How does a small helical protein hold on to a surface where oily side chains lie among charged ones? It has to cover the hydrocarbon without stranding polar groups away from water. That was the problem posed by a mostly helical site on a chorismate mutase domain-containing protein from Haloarculaceae.

Here was the target: MERNHTKGVDVPPQTDDPTETDLEQVRASIADIDRQITELLETRTKLAKRAGELKLQSDDHDFVDEAQSDRVVERAREYAVDRDVDENVVSAAFRLFVHMGMTAEWRDRTARETTGDAPDRL

And here was the starting minibinder, 67 residues long: SSPLAREAHAFLQQYLADQRREVEEVRRSGSRAAPGAERFARMLEDLVNGASDDAAIVLMAILKLMQ

Backbone model:
């Protein structure tokens, strides 16, 4: 009985399986999207923090604006209707994005209070 | 529910616990931000406890990207 012997050749790190290669390309594209999402979230959070700073200048000390938060989420849900995404998941994600912005604002306010009294003095 | 969903809900519960601990420290410090921080913590609790399996998985993924 004869066997087909494949020569012992070192396979480069890249696979020859077309399905596995396609999967790795998809994973790389997803990783790139995740990187872009992180950058956009940083930008959004910085803008939310700046909005909070402007509210302080107006003598409005309440940084939690539930009505504005609801408007942001509702707009995101409306845009999701026109896309192949789950509206309820999009809603949850944007509520978290709003929370991230308020977290940055809240932490900035408490840090300024602490630094103002902190041993940064000489 | 799926093992991934159970992991996501557990992750979110830990995140919520960490945020509540930070809010408690702000309250103890006498910060002017304390009342708003408490309202914020309750909004986060409602989000976390009301999350579907799919939402919880997405929320976990987002939070891990920002770490």
């Amino acid at each position: 009985m004869e066997r087909n012997h494949t020569k012992g050749v070192d396979v480069p790190p890249q696979t020859d399986d077309p399905t596995e290669t396609d999967l790795e390309q998809v994973r790389a594209s997803i990783a790139d999207i995740d990187r872009q999402i992180t950058e956009l979230l940083e930008t959004r959070t910085k803008l939310a923090k700046r909005a909070g700073e402007l509210k302080l200048q107006s003598d409005d000390h309440d940084f939690v604006d539930e009505a504005q938060s609801d408007r942001v989420v509702e707009r995101a849900r409306e845009y999701a209707v026109d896309r192949d995404v789950d509206e309820n998941v999009v809603s949850a994600a944007f509520r978290l994005f709003v929370h991230m912005g308020m977290t940055a604002e809240w932490r900035d306010r408490t840090a300024r209070e602490t630094t103002g009294d902190a041993p940064d003095r000489l | 529910s799926s093992p991934l969903a159970r992991e996501a809900h557990a992750f979110l519960q830990q995140y919520l616990a960490d945020q509540r601990r930070e809010v408690e420290e702000v309250r103890r410090s006498g910060s002017r931000a304390a009342p708003g921080a408490e309202r914020f913590a309750r909004m986060l609790e409602d989000l976390v406890n009301g999350a579907s399996d799919d939402a919880a998985i997405v929320l976990m993924a987002i939070l891990k990207l920002m770490q």

The structures and binding changes I will describe were all computed, reflecting a model's assessment of each interface rather than any measurement.

We began in the binder's first helix, with valine 26 to threonine. The valine had rested against the target's Trp106 and Thr110. Predicted binding was far weaker, and the replacement was dropped. The variant could not be placed reliably, but a hydroxyl may have been a poor substitute for a methyl beside the tryptophan.

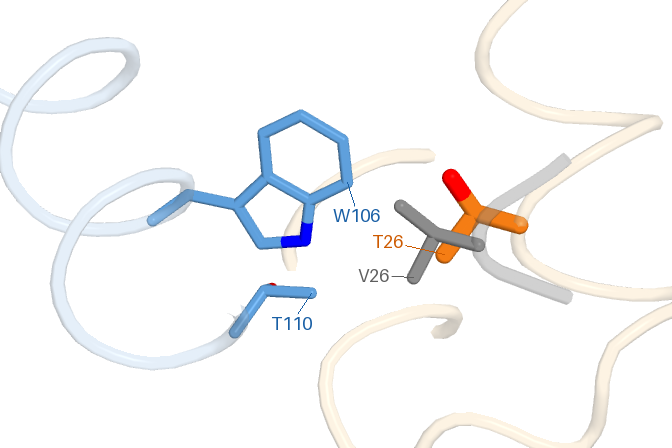
Valine 26 to threonine near target Trp106 and Thr110, with the old side chain gray, the new one orange and target residues blue. Here and below, any dashes link polar atoms that lie close in one sampled model; the text counts only contacts that most of the models share.

Next came alanine 61 to serine, in the third helix, where the alanine had no lasting contact with the target. The calculation strongly favored it, and this became the working design. Ser61 made no lasting contact either, and the binder's Arg32 lost a hydrogen bond to target His61, so the contacts did not explain the gain.

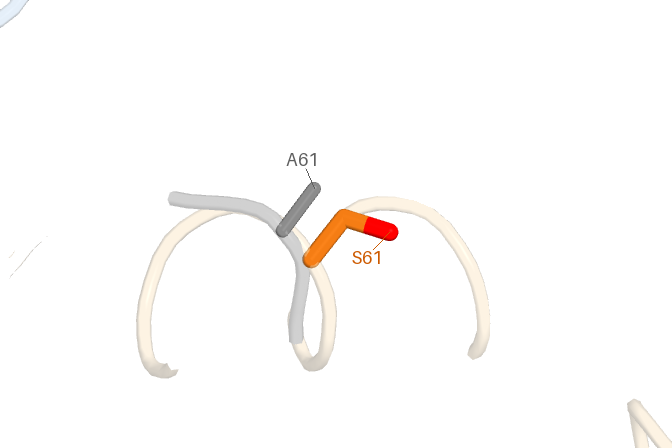
Alanine 61 to serine, with no target residue near enough to draw.

In the same helix, leucine 59 to valine changed a side chain that lay against target Ala92 and Leu96. This was expected to reduce affinity sharply. Valine still touched both, but being shorter and branched nearer the backbone, it probably filled the space less well. Elsewhere, binder Phe40 picked up target Phe63 and Thr103, and binder Met43 reached target Met102, evidently without compensating.

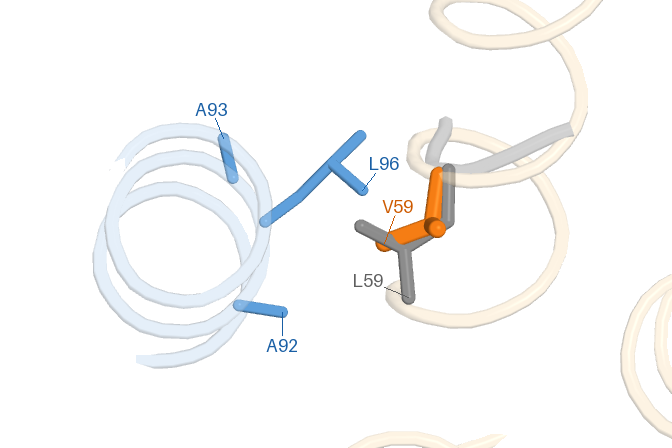
Leucine 59 to valine beside target Ala92, Ala93 and Leu96.

Valine 26 to threonine then came up again, now in the Ser61 design, where the valine leaned on target Trp106 alone. It was heavily disfavored by the calculation. This time there was a pose to inspect, and Thr26 formed a hydrogen bond with Trp106. Nonpolar contact with that ring was apparently worth more than the new bond.

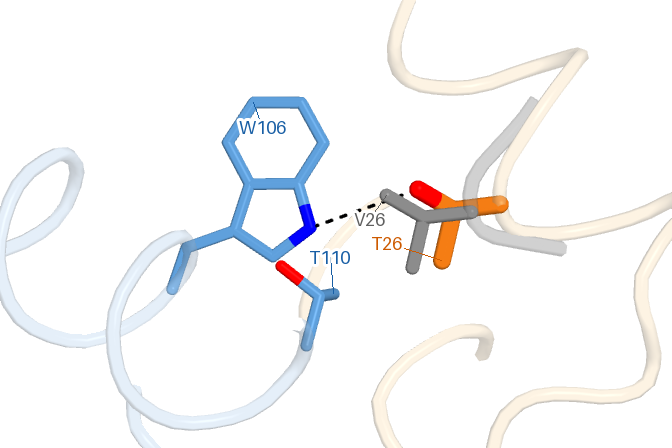
Valine 26 to threonine, shown with target Trp106 and Thr110.

Another variant combined arginine 39 to histidine with alanine 55 to leucine. Arg39, in the second helix, had formed a salt bridge with target Asp62 and lain along target Val64, hydrogen bonding to its backbone. Ala55, in the third, had only grazed target Val89 and Ala92. Predicted binding fell steeply, and no dependable arrangement emerged. Histidine may have lacked the reach and charge, or leucine may have crowded the interface; this variant could not separate the two.

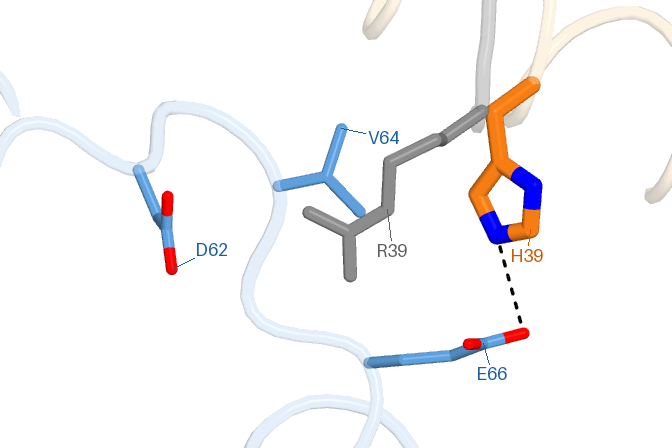
Arginine 39 to histidine near target Asp62, Val64 and Glu66.

Arginine 32 to phenylalanine arrived together with leucine 65 to glutamate. From a loop, Arg32 had made a backbone hydrogen bond with target Glu113, while Leu65, late in the third helix, had touched target Asp34. The pair was strongly disfavored, and the model could not settle on a complex. Repulsion between glutamate and aspartate was one plausible cause, and removing a positive charge near Glu113 was another.

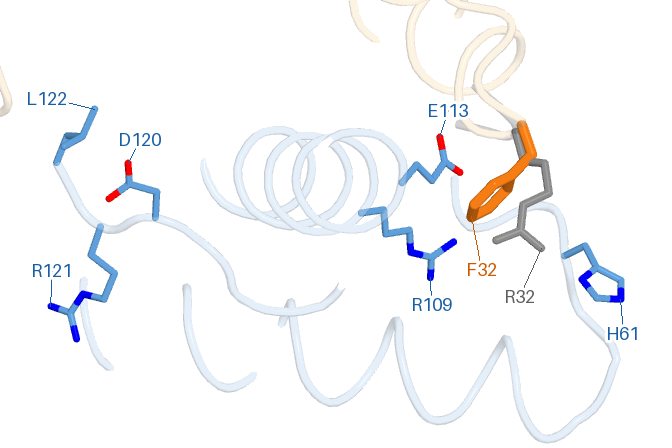
Arginine 32 to phenylalanine among target residues including His61, Arg109 and Glu113.

Then came methionine 43 to isoleucine, in the second helix, with leucine 63 to phenylalanine, in the third. The methionine had contacted target Glu66, and the leucine target Leu96. Together the replacements were expected to reduce affinity greatly. There was no trustworthy pose, but since both kept their hydrophobic character, I would suspect shape.

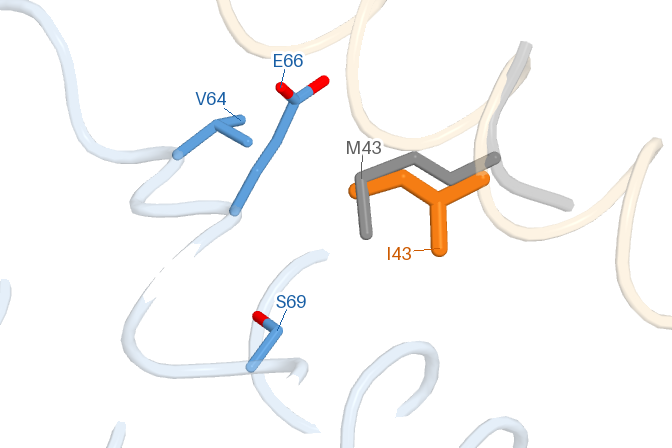
Methionine 43 to isoleucine, laid onto the earlier design's pose, with target Val64, Glu66 and Ser69.

What about leucine 44 to isoleucine, where the second helix met target His99? Predicted binding was essentially unchanged, and the working design kept its leucine. Isoleucine held the same contact, suggesting some tolerance for branching here. The extra contacts of binder Phe40 and Met43 reappeared too. Having accompanied both steep losses and no change, they were a poor guide to the outcome.

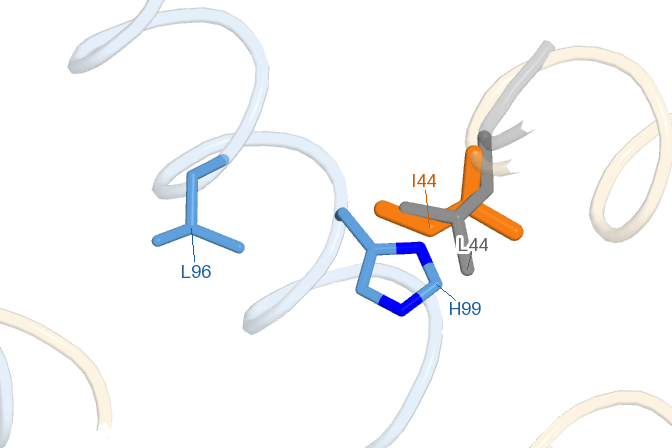
Leucine 44 to isoleucine beside target Leu96 and His99.

Back in the loop, arginine 32 to proline altered the residue with the backbone hydrogen bond to target Glu113. The calculation disfavored it. Proline touched Glu113 without that bond, and binder Ala37 lost contact with target Trp106. Proline has no amide hydrogen to donate and restricts the backbone, and either property could have unsettled the loop.

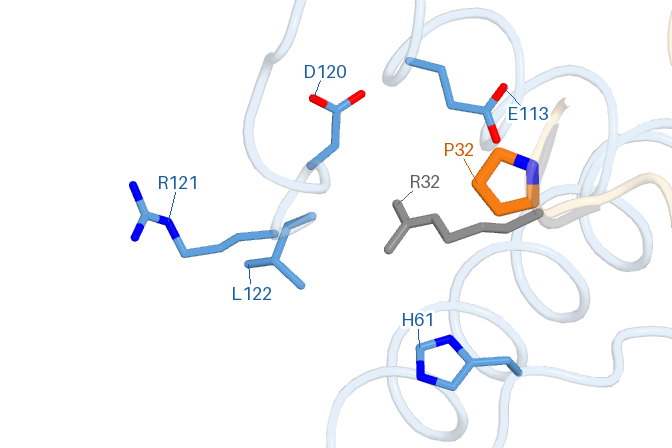
Arginine 32 to proline with nearby target residues, including His61, Glu113 and Asp120.

Arginine 39 to alanine followed, at the position that engaged target Asp62 and Val64. Predicted binding was much weaker, and the binder's placement became uncertain. Because this replacement came alone, it pointed to the arginine itself, most likely its long reach to an acidic partner. Losing that might also have been enough to explain the earlier histidine variant.

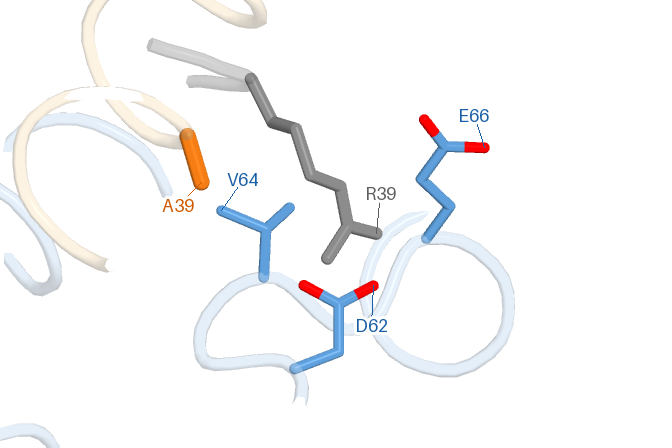
Arginine 39 to alanine opposite target Asp62, Val64 and Glu66.

Leucine 65 to lysine changed the side chain resting on target Asp34. It was strongly disfavored by the calculation, although lysine kept the contact and added a salt bridge to that aspartate. An exposed ion pair may not have repaid the cost of shedding water. Variants with either charge here had now fared badly, consistent with a preference for leucine, though glutamate was never tested alone.

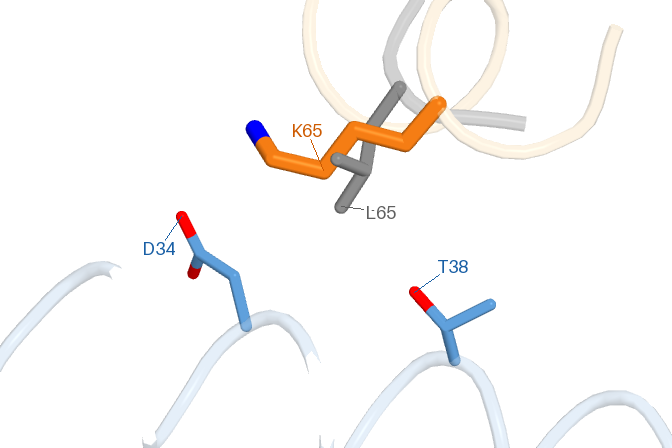
Leucine 65 to lysine next to target Asp34 and Thr38.

The working design still carried only Ser61 when arginine 32 to lysine was paired with alanine 33 to serine. Arg32 had its backbone bond to target Glu113, and Ala33, opening the second helix, had brushed target Phe63, Trp106, Arg109, Thr110 and Glu113. The pair was expected to enhance affinity, and both were carried forward. Lys32 kept the backbone bond and lay against Glu113, while Ser33 met Phe63 and hydrogen bonded to Trp106. A small polar side chain may have suited that edge of the ring, but neither replacement could take the credit alone.

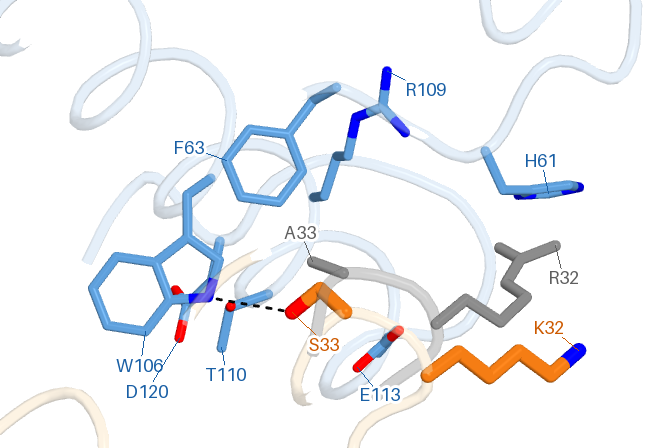
Arginine 32 to lysine and alanine 33 to serine, with target residues including Phe63, Trp106 and Glu113.

Farther along the second helix came phenylalanine 40 to asparagine. The ring had sat among target Phe63, His99, Met102, Thr103 and Trp106. Predicted binding was stronger, and Asn40 joined the working design. It stayed against His99 and Met102 and formed hydrogen bonds with His99 and Thr103. Binder Tyr15 also gained a hydrogen bond to His99, while binder Met43 let go of target Glu66. The amide probably satisfied polar groups that the ring had merely covered.

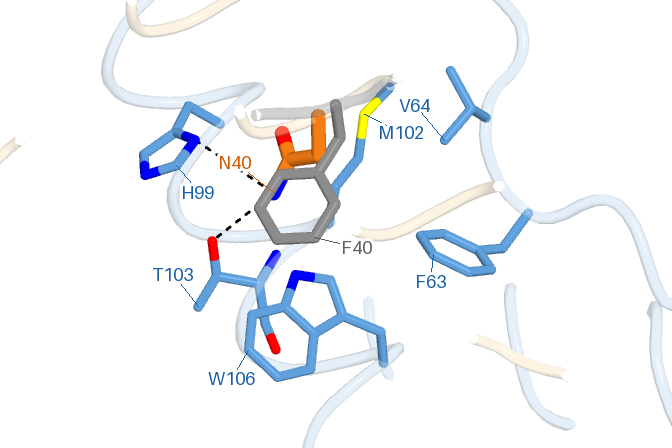
Phenylalanine 40 to asparagine amid target residues including His99, Met102, Thr103 and Trp106.

Isoleucine 62 to valine took us back to the third helix, where the isoleucine contacted target Ala93, Leu96 and Phe97. The calculation showed no clear preference, so Ile62 stayed. Valine lost Ala93 but retained Leu96 and Phe97, which seemingly provided enough hydrophobic contact.

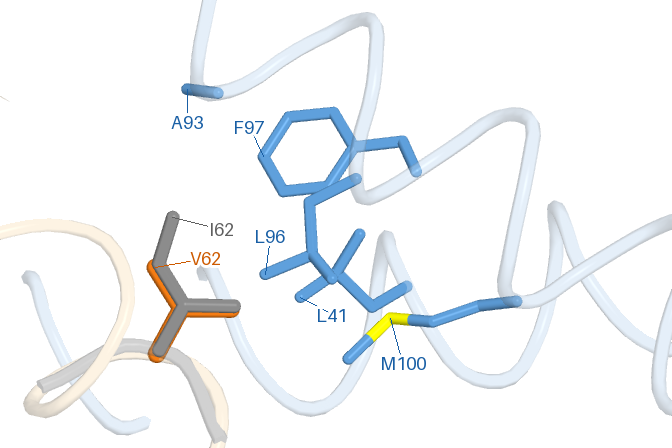
Isoleucine 62 to valine facing target residues including Ala93, Leu96 and Phe97.

That position changed again when isoleucine 62 to asparagine was combined with glutamate 22 to arginine. Glu22, in the first helix, had lain on target Trp106 and formed a salt bridge with target Arg107. Expected affinity dropped a long way. Arg22 now pressed against the similarly charged Arg107, Asn62 kept only Phe97 of the isoleucine's partners, and binder Lys32 lost its backbone bond to target Glu113. Charge repulsion, an amide on an oily patch, or both could have been responsible.

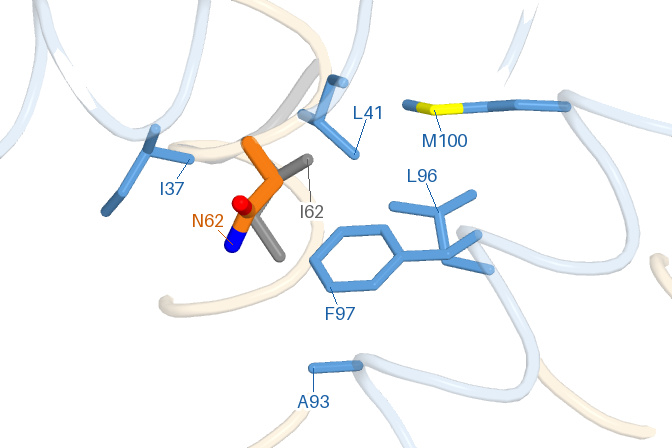
Isoleucine 62 to asparagine near target residues including Ala93, Leu96 and Phe97.

Methionine 66 to phenylalanine changed the end of the third helix, which lay against target Thr38, Leu41 and Met100. Predicted binding stayed about level, and the methionine was retained. The ring kept the same partners, binder Leu65 gained target Ile37, and binder Tyr15 lost its bond to target His99. This patch appeared to accept either large hydrophobic side chain.

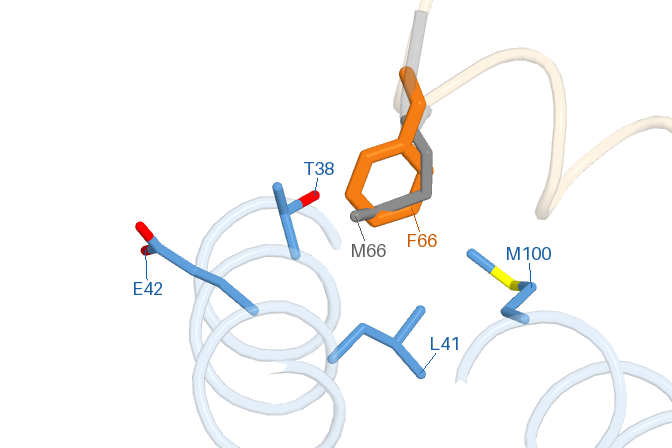
Methionine 66 to phenylalanine with target Thr38, Leu41, Glu42 and Met100.

The best design overall therefore carried Lys32, Ser33, Asn40 and Ser61. Its predicted binding was far stronger than at the start, and its interface was modelled with confidence.

Its sequence was: SSPLAREAHAFLQQYLADQRREVEEVRRSGSKSAPGAERNARMLEDLVNGASDDAAIVLMSILKLMQ

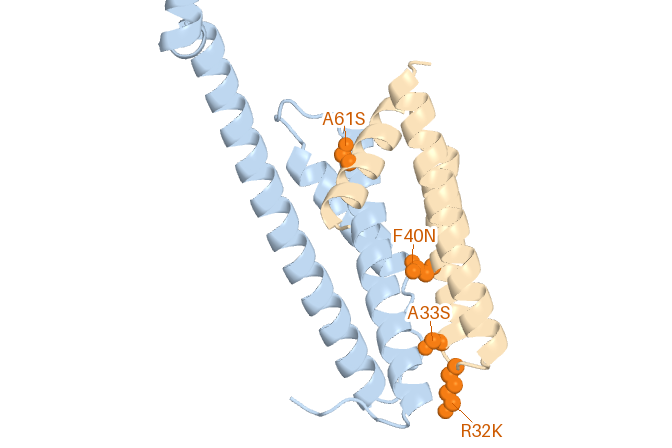
The whole final complex, with the target pale blue, the binder pale orange and side chains that differ from the start as orange spheres.

So what did this target want? The predictions favored a hydrophobic face, with binder Leu47, Val58, Leu59, Ile62 and Leu63 covering the target helix around Leu96, and Met66 reaching target Leu41 and Met100. Similar nonpolar side chains were tolerated at binder positions 44, 62 and 66, whereas leucine was preferred at 59 and 65, and valine at 26 against target Trp106.

Polar groups were favored in particular places: binder Arg39 at target Asp62, binder Asn40 at target His99 and Thr103, and the binder's Lys32 and Ser33 as a pair near target Glu113. Binder Glu22 complemented target Arg107, and binder Ser61 was favored for reasons the contacts did not reveal.

The predictions argued against putting threonine at binder position 26, proline at 32 or a charge at 65, and against shortening Arg39 or Leu59. Less certainly, since they came together, they discouraged a positive charge at 22 and a polar residue at 62. A new hydrogen bond or salt bridge was not enough by itself to improve predicted binding; it had to be weighed against what the old side chain had provided.